Researcher: The target is a putative Stage II sporulation protein E from Rhodobacterales: MAVSADSGSIAFDTGARIDWAAAQAPKTAGSVCGDGYLLRRTGRRLMVALADGVGSGQGAQAAANACLEALATVSASSISEVFETAHERVRGTRGAALAVALIDPELGAVEWAAVGDVEGVICAPPPESEGSTAILQRGGTLGLQFPGVLPQIQPFPPDHVLVLASDGVSRRFRDALPTARIPPPEWVASCLATYGKDHDDRTVVAVSHQRRRP

The starting design is a 63-residue minibinder: MRRRRRERRIEIRTPRMHLIIIIIREGNRTFLIIEKRTDEGDLDVIEGNVDDEAVERIIRAFL

Predicted starting complex, target first:
């Protein structure tokens, strides 16, 4: 059984930098994962998304990938339009849960929304904050029963970390939230190893807003 | 046995755009990287874990 991991660094023309990593594992070793994730930078914004297809196996994968395909190709400026486009593309599949974050590093802000059981958390740096901000999950399932979204705008200045996790990751991961000083690849690997539920598709994505380079 | 990692790179240059596509396969997973830059300076970058059918459809949308 193999945990897969990916990572990268995204630079913006303003000098802002975002480091990211993801780790995931399928419900059954050697099978396909029903979760999927995507990062898309267009202009000064970065989209980060995690889709969790209903069930497991190829049907769940197809539902998650229909979400991601819509997100990869959408030409929308509002998060509501992004979700509407994804909902229509996912029709005819098993459906999926989806979280999307639109990060503007120059403004130090994120607009985000979720339908279904994808967890999201924004972590402020110590010592000024011990708190975290959780994403509001709307009930429903994309492609089936879509209630619309209730987007929220949150601060996301440098030294903040944004985490998305599928329901295969225990909510107890909140007992060990990351800081921007921890490299995202190290944290997502530790998170999945510690809080990943055996026998579930499981994915965690971490996105770290780094201070501007001189 | 360690997983075999295979990488395929496609690069398309025209007067109006420069498109780089990297497809990485390890076991049953596929990771896609697309970078598209236009002559007007627009940049669109995608990175993500998708299946082979989604890869083909996403790439077509960027052409």
């Amino acid at each position: 059984m193999a945990v897969s991991a990916d990572s990268g660094s995204i630079a913006f023309d303003t000098g802002a930098r975002i480091d990211w990593a993801a780790a995931q594992a399928p419900k059954t070793a050697g099978s396909v994962c029903g979760d999927g994730y995507l990062l898309r930078r267009t202009g000064r914004r970065l989209m980060v998304a995690l889709a969790d297809g209903v069930g497991s196996g190829q049907g769940a994968q197809a539902a998650a990938n229909a979400c991601l395909e819509a997100l990869a190709t959408v030409s929308a400026s509002s998060i509501s339009e992004v979700f509407e486009t994804a909902h229509e593309r996912v029709r005819g599949t098993r459906g999926a849960a989806l979280a999307v974050a639109l990060i503007d590093p120059e403004l130090g802000a994120v607009e985000w929304a979720a339908v279904g059981d994808v967890e999201g958390v924004i972590c402020a740096p110590p010592p000024e904050s011990e708190g975290s901000t959780a994403i509001l999950q709307r009930g429903g399932t994309l492609g089936l029963q879509f209630p619309g979204v209730l987007p929220q705008i949150q601060p996301f200045p440098p030294d903040h970390v944004l985490v998305l996790a599928s329901d295969g990751v225990s909510r107890r991961f909140r007992d060990a939230l990351p800081t921007a000083r921890i490299p995202p690849p190290e944290w997502v690997a530790s998170c999945l190893a510690t809080y990943g539920k055996d026998h579930d598709d499981r994915t965690v994505v971490a996105v770290s807003h780094q201070r501007r380079r001189p | 046995m360690r997983r075999r990692r295979r990488e395929r790179r496609i690069e398309i240059r025209t007067p109006r755009m420069h498109l780089i596509i990297i497809i990485i396969r390890e076991g049953n997973r596929t990771f896609l990287i697309i970078e598209k830059r236009t002559d007007e300076g627009d940049l669109d970058v995608i990175e993500g874990n998708v299946d082979d059918e989604a890869v083909e459809r996403i790439i077509r949308a960027f052409l």

Where does it sit?

Modeller: The binder's fourth strand pairs with the target strand running from Y37 to R41. Its third strand reaches target S4, D6 and W20, while its helix lies against target N65, E69, A72 and T73. Every structure and outcome here is a computed prediction, not a laboratory measurement.

Mutations are always in the binder, and the residues they touch are the target's. Each step is compared with the template, the best design so far.

Researcher: Start with F31M/D51E. F31, on the third strand, rests against D6, W20 and Y37. D51, in a loop, touches Q61 and hydrogen-bonds to N65. What happens to binding?

Modeller: It likely goes down sharply. The variant has no reliable placement on the target, so there are no new contacts to read, and neither mutation can be singled out.

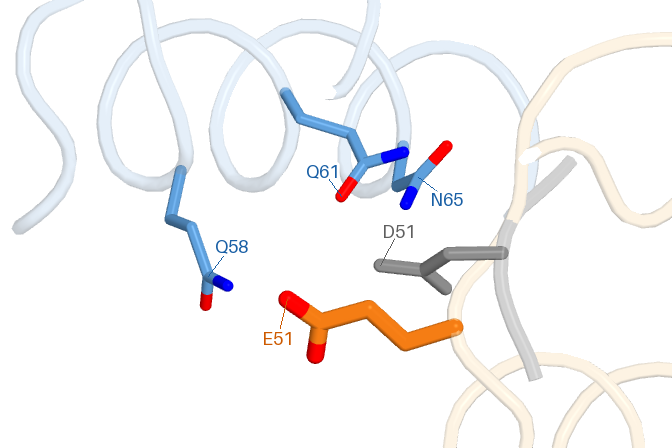
D51E near target Q58, Q61 and N65, with the old side chain gray, the new one orange and target residues blue. Here and below, any dashes link polar atoms that lie close in one sampled model; the description keeps to bonds found in a majority of the models.

Researcher: N49, on the fourth strand, pairs backbones with Y37 and leans against it, while D51 holds N65. Would N49H/D51N help or hurt the interaction?

Modeller: Hurt, badly, in the prediction. No convincing bound arrangement emerges. The mutations may disturb the end of the paired strand and the adjoining loop, but their effects cannot be separated.

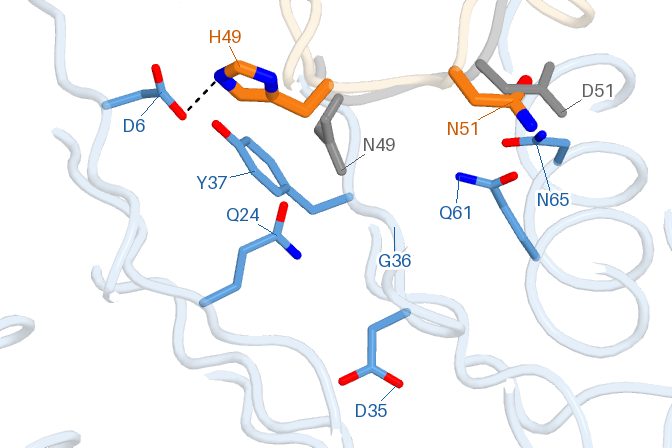
N49H/D51N with target D6, Q24, Y37, Q61 and N65.

Researcher: F31L alone replaces the ring that meets D6, W20 and Y37. Say whether it raises binding.

Modeller: It doesn't; it lowers predicted binding. Leucine keeps D6 but loses W20 and Y37. In this template, the smaller side chain seems a poor substitute for a ring lying against aromatic neighbours.

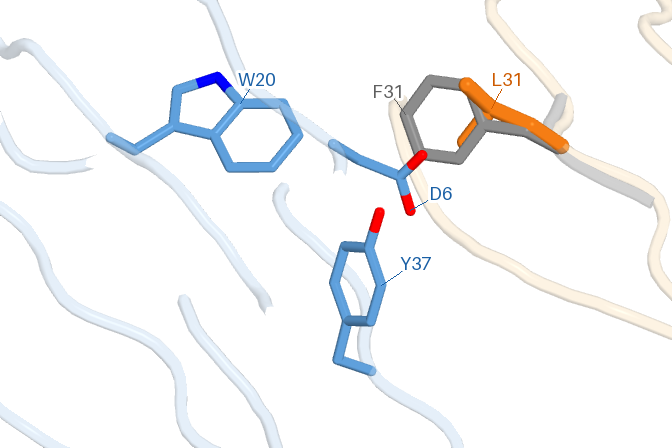
F31L beside target D6, W20 and Y37.

Researcher: F31L/I46Y removes that ring and also changes I46, which sits on the fourth strand against L38, R40 and A72. Does it sacrifice binding strength?

Modeller: Yes, a great deal of predicted strength is sacrificed. L31 again reaches only D6, and Y46 keeps L38 and A72 but loses R40. Binder N49 gains hydrogen bonds to Q24 and Y37, yet binder V50 leaves L68, and D51 loses Q61 and its backbone bond to N65. The drop exceeds that of F31L alone, suggesting that the bulky tyrosine displaces nearby contacts.

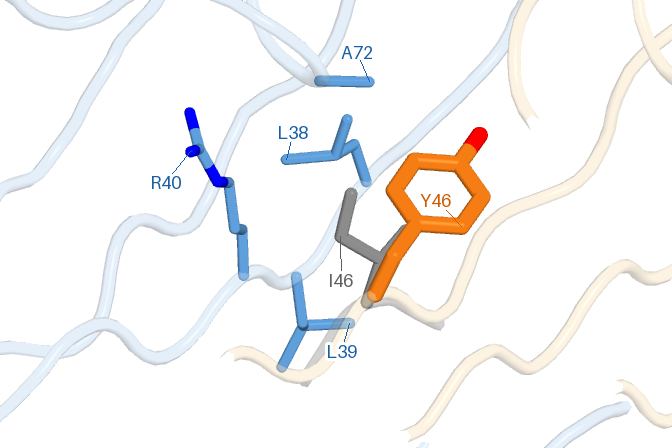
I46Y among target L38, L39, R40 and A72.

Researcher: Next is D51N/F62Y. D51 contacts Q61 and N65, and F62, on the helix, only grazes A72. What happens to binding?

Modeller: It likely goes up, and this becomes the template. Y62 hydrogen-bonds to R40 and the backbone of A72. N51 stays against Q61 and N65, keeping the backbone bond to N65 but not the side-chain one. The new hydroxyl plausibly anchors the helix, though removing a charge at 51 could also contribute.

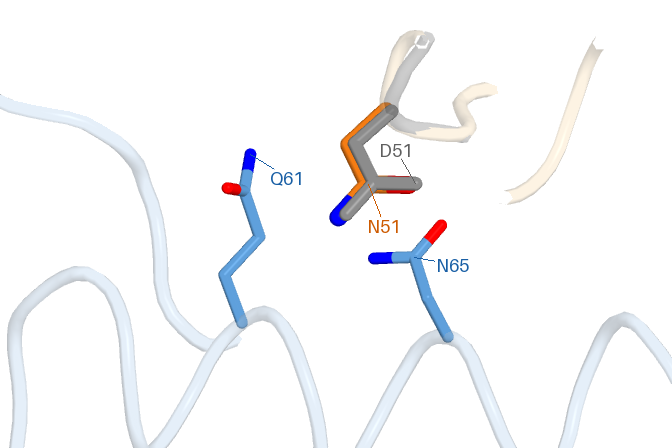
D51N beside target Q61 and N65.

Researcher: L43, on the fourth strand, touches R41 and pairs backbones with G43. A61, on the helix, touches T73. Would L43I/A61R help or hurt?

Modeller: Neither, really, as modelled, so the template stays. Both positions keep their contacts, and binder D44 trades its T42 hydrogen bond for packing. Binder R61 lies near target R89, and binder R37 near target R41, so like charges may offset any benefit.

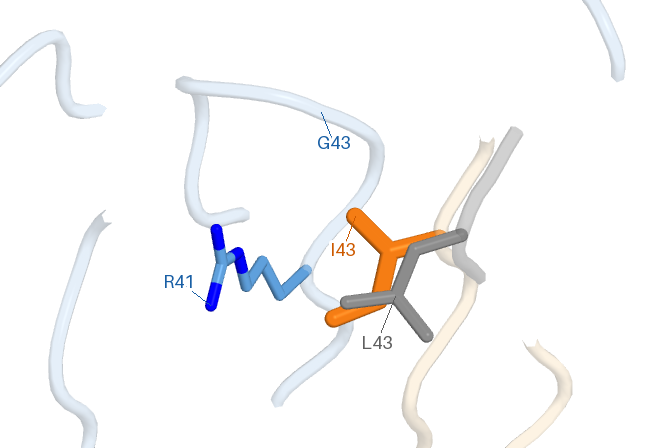
L43I with target R41 and G43.

Researcher: In the template, I46 lies against R40 and A72, and N51 against Q61 and N65. Say whether I46P/N51H raises binding.

Modeller: It doesn't; predicted binding falls steeply, with no trustworthy pose. Proline lacks a backbone NH and fits poorly in strands, making it a reasonable suspect, but the histidine may share the blame.

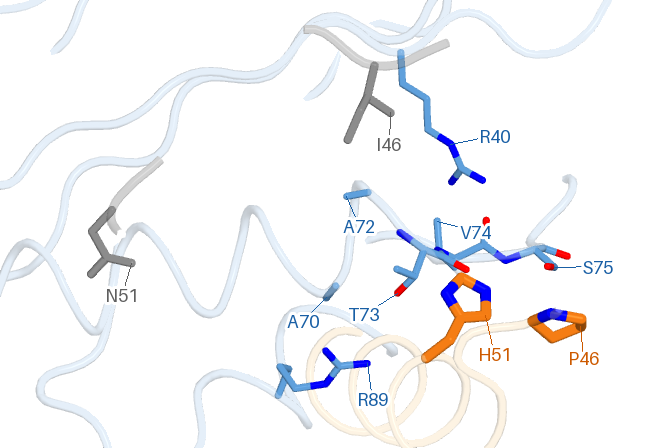
The I46P/N51H variant laid onto the earlier design's pose, with target R40, A72, T73 and R89.

Researcher: V45, on the fourth strand, pairs backbones with R41. Does V45E sacrifice binding strength?

Modeller: No, computed strength is preserved, though the mutation is not kept. Glutamate retains the pairing and adds packing against R41 without forming a salt bridge, while binder D44 loses its bond to T42. A contact made through the backbone probably tolerates this swap.

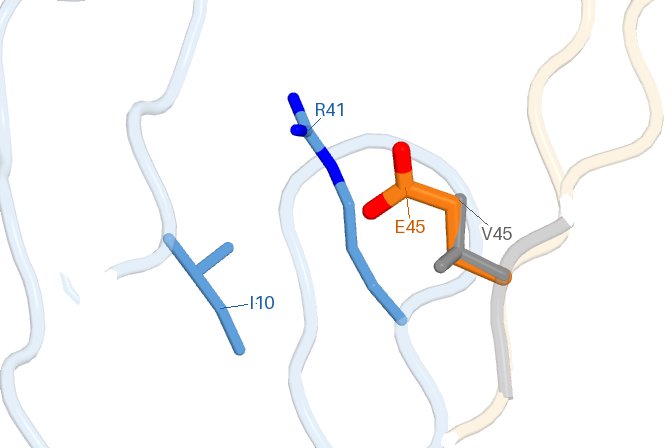
V45E near target I10 and R41.

Researcher: F31L/N51D takes the ring away from D6, W20 and Y37 and restores aspartate where N51 meets Q61 and N65. What happens to binding?

Modeller: It likely goes down. L31 only brushes D6 and Y37, and D51 bonds to N65 through its side chain instead of its backbone. F31L alone was already unfavourable, so this says little about aspartate versus asparagine.

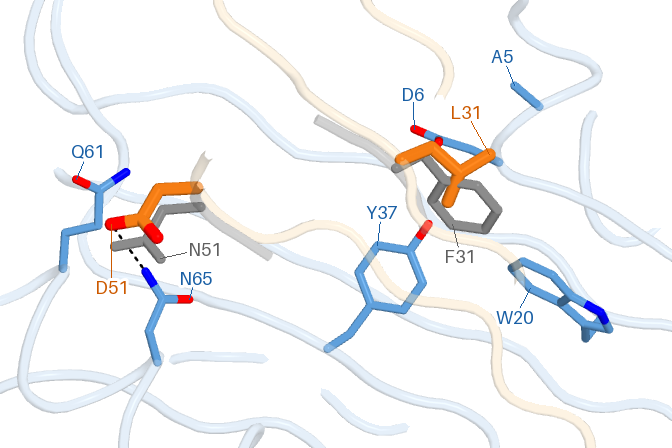
F31L/N51D with target D6, W20, Y37, Q61 and N65.

Researcher: V45 and N49 make backbone hydrogen bonds with R41 and Y37, respectively. Would V45P/N49D help or hurt?

Modeller: It is expected to hurt severely, and no dependable complex appears. Proline cannot donate a backbone hydrogen bond, and aspartate may bring negative charge too near target D6. Either could undermine the pairing.

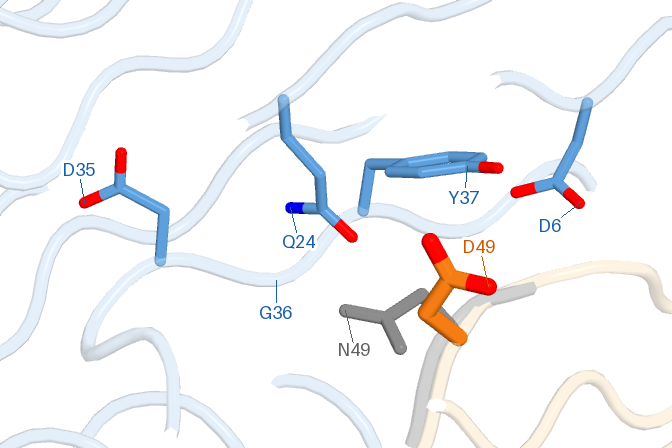
N49D, with the variant laid onto the earlier design's pose, near target D6, Q24, D35 and Y37.

Researcher: D44, on the fourth strand, forms a salt bridge with R40 and a hydrogen bond with T42. N49 sits against Y37. Say whether D44E/N49H raises binding.

Modeller: It doesn't; it greatly lowers modelled binding. Yet E44 keeps the salt bridge and touches T42, H49 keeps Y37 and adds a hydrogen bond to D6, and binder R29 gains contact with Q24. These contacts don't explain the loss.

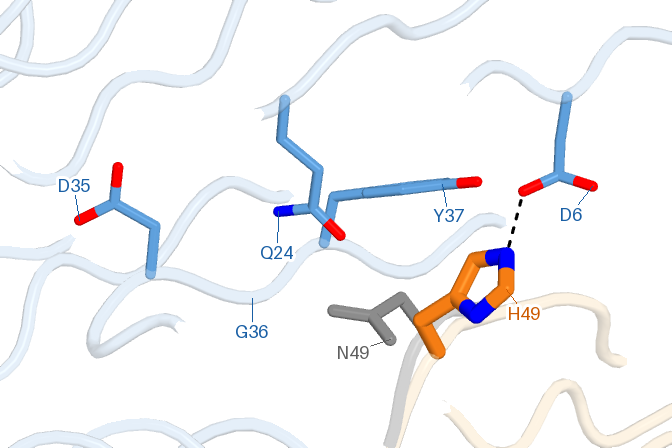
N49H among target D6, Q24, D35, G36 and Y37.

Researcher: N51 nestles against Q61 and N65, with its backbone bonded to N65. Does N51Q sacrifice binding strength?

Modeller: Yes, predicted strength is sacrificed. Glutamine makes the same contacts, so they offer no explanation. Its longer, more flexible side chain may simply suit this loop less well.

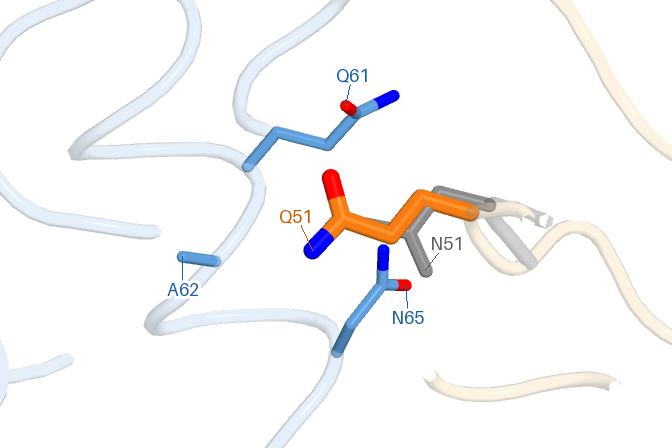
N51Q beside target Q61, A62 and N65.

Researcher: D44E/N49E changes the aspartate that holds R40 and T42 and the asparagine paired with Y37. What happens to binding?

Modeller: It likely goes down a long way, and the binder finds no clear seat. Every variant replacing N49 has fared much worse, which suggests that a small, neutral amide suits this spot, although each carried another mutation.

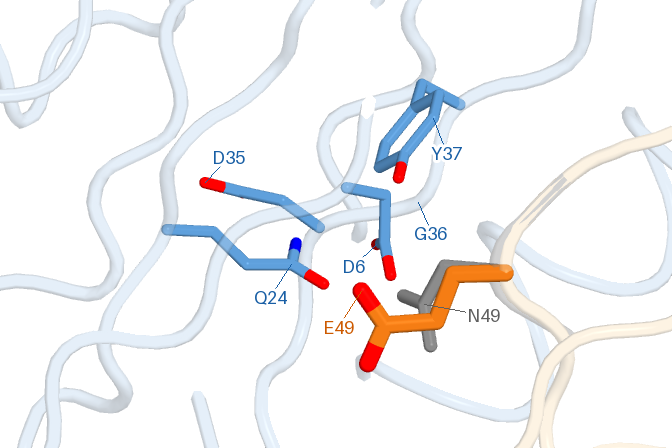
N49E, with the variant laid onto the earlier design's pose, near target D6, Q24, D35 and Y37.

Researcher: I46 rests on R40 and A72. Would I46M help or hurt?

Modeller: Neither, really, by prediction, and the template is unchanged. Methionine keeps R40 and exchanges A72 for L38. Binder N49 gains hydrogen bonds to Q24 and Y37, while binder D44 and E47 lose theirs to T42 and W20. A flexible hydrophobic chain appears to fit, with gains and losses roughly cancelling.

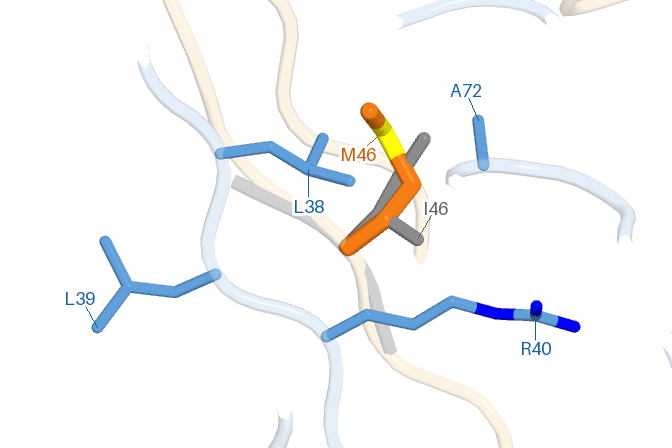
I46M among target L38, L39, R40 and A72.

Researcher: E47, on the fourth strand, touches and hydrogen-bonds to W20 and pairs backbones with L39. Say whether E47Y raises binding.

Modeller: It does in the prediction, and it joins the template. Y47 lies against L38, L68 and A72 instead, and binder D44 loses its bond to T42. An aromatic ring probably suits the hydrophobic surface around this strand better than a carboxylate. The change of partners also suggests that the strand shifts.

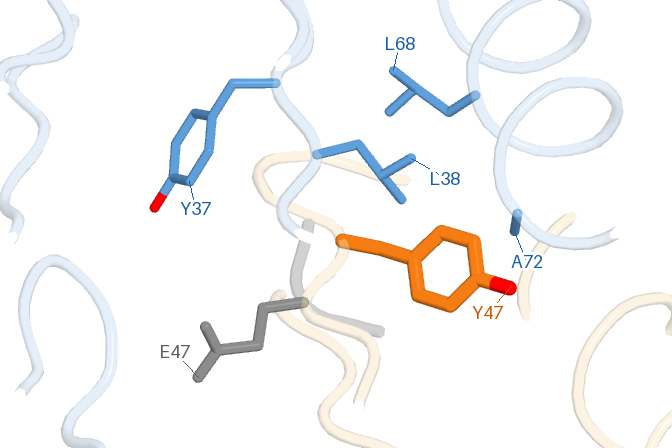
E47Y, with the old binder laid onto the new pose, near target Y37, L38, L68 and A72.

Researcher: Binder D42, early in the fourth strand, only skims R41, T42 and G43. Does D42N sacrifice binding strength?

Modeller: No, expected strength is preserved, and the template keeps D42. Asparagine makes equally faint contact, so the charge here seems to matter little.

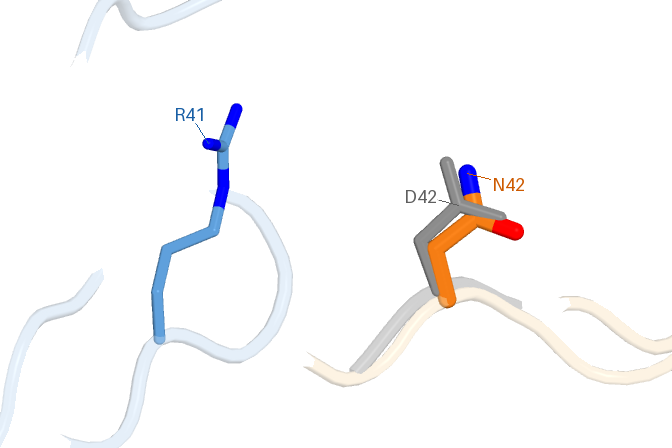
D42N beside target R41.

Researcher: In this template, F31 touches D6 and Y37, while D44 meets R41 through backbone pairing, packing and a salt bridge. What happens to binding in the F31L/D44E variant?

Modeller: It likely goes up, and both mutations are kept. L31 touches only D6, E44 forms a salt bridge with R40, and binder R3 gains a hydrogen bond to S4. Both mutations appeared in losing variants earlier, so their value probably depends on context, perhaps on Y47. Neither can take the credit alone.

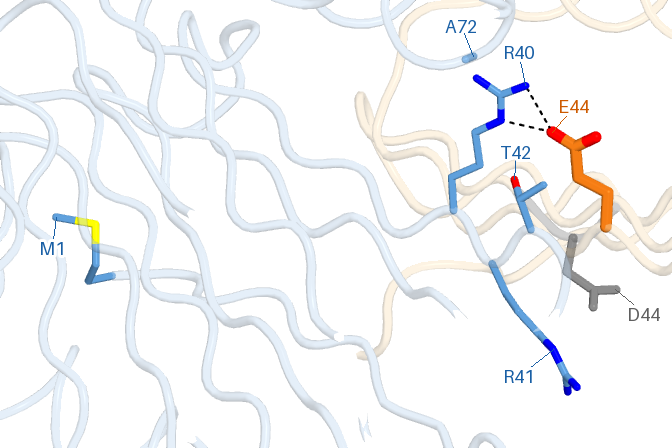
D44E with target R40, R41, T42 and A72.

Researcher: Which design is best overall?

Modeller: The one carrying F31L/D44E/E47Y/D51N/F62Y: MRRRRRERRIEIRTPRMHLIIIIIREGNRTLLIIEKRTDEGDLEVIYGNVNDEAVERIIRAYL

It is predicted to bind far better than the start, with a confidently modelled interface. Here Y47 lies against I10, W20 and L39 and pairs backbones with L39, so the ring's exact partners vary between predictions.

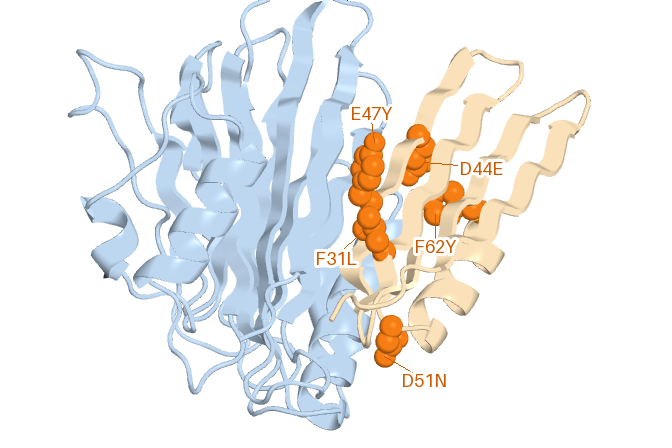
The whole final complex, with the target pale blue, the binder pale orange and side chains that differ from the start as orange spheres.

Researcher: What does this target want from a binder?

Modeller: The predictions favor a strand whose positions 43, 45, 47 and 49 pair with the backbone of target G43, R41, L39 and Y37. Along it, they favor an acid at 44 for R40, isoleucine or methionine at 46, asparagine at 49, and tyrosine at 47, the only gain traced to a single mutation.

Beyond the strand, the best design places V50 against target L68 and a short asparagine at 51 against N65. Its helix offers R57 to target E69, hydrophobic I58 to A72, and the Y62 hydroxyl to R40 and A72. On the other flank, binder R29 forms a salt bridge with D6. Position 31 depends on context: phenylalanine is preferred at the start, and leucine succeeds only alongside E44 and Y47.

The predictions argue against glutamine at 51 and tyrosine at 46. They also discourage proline in the pairing strand and histidine or an acid at 49, though that evidence comes only from paired mutations.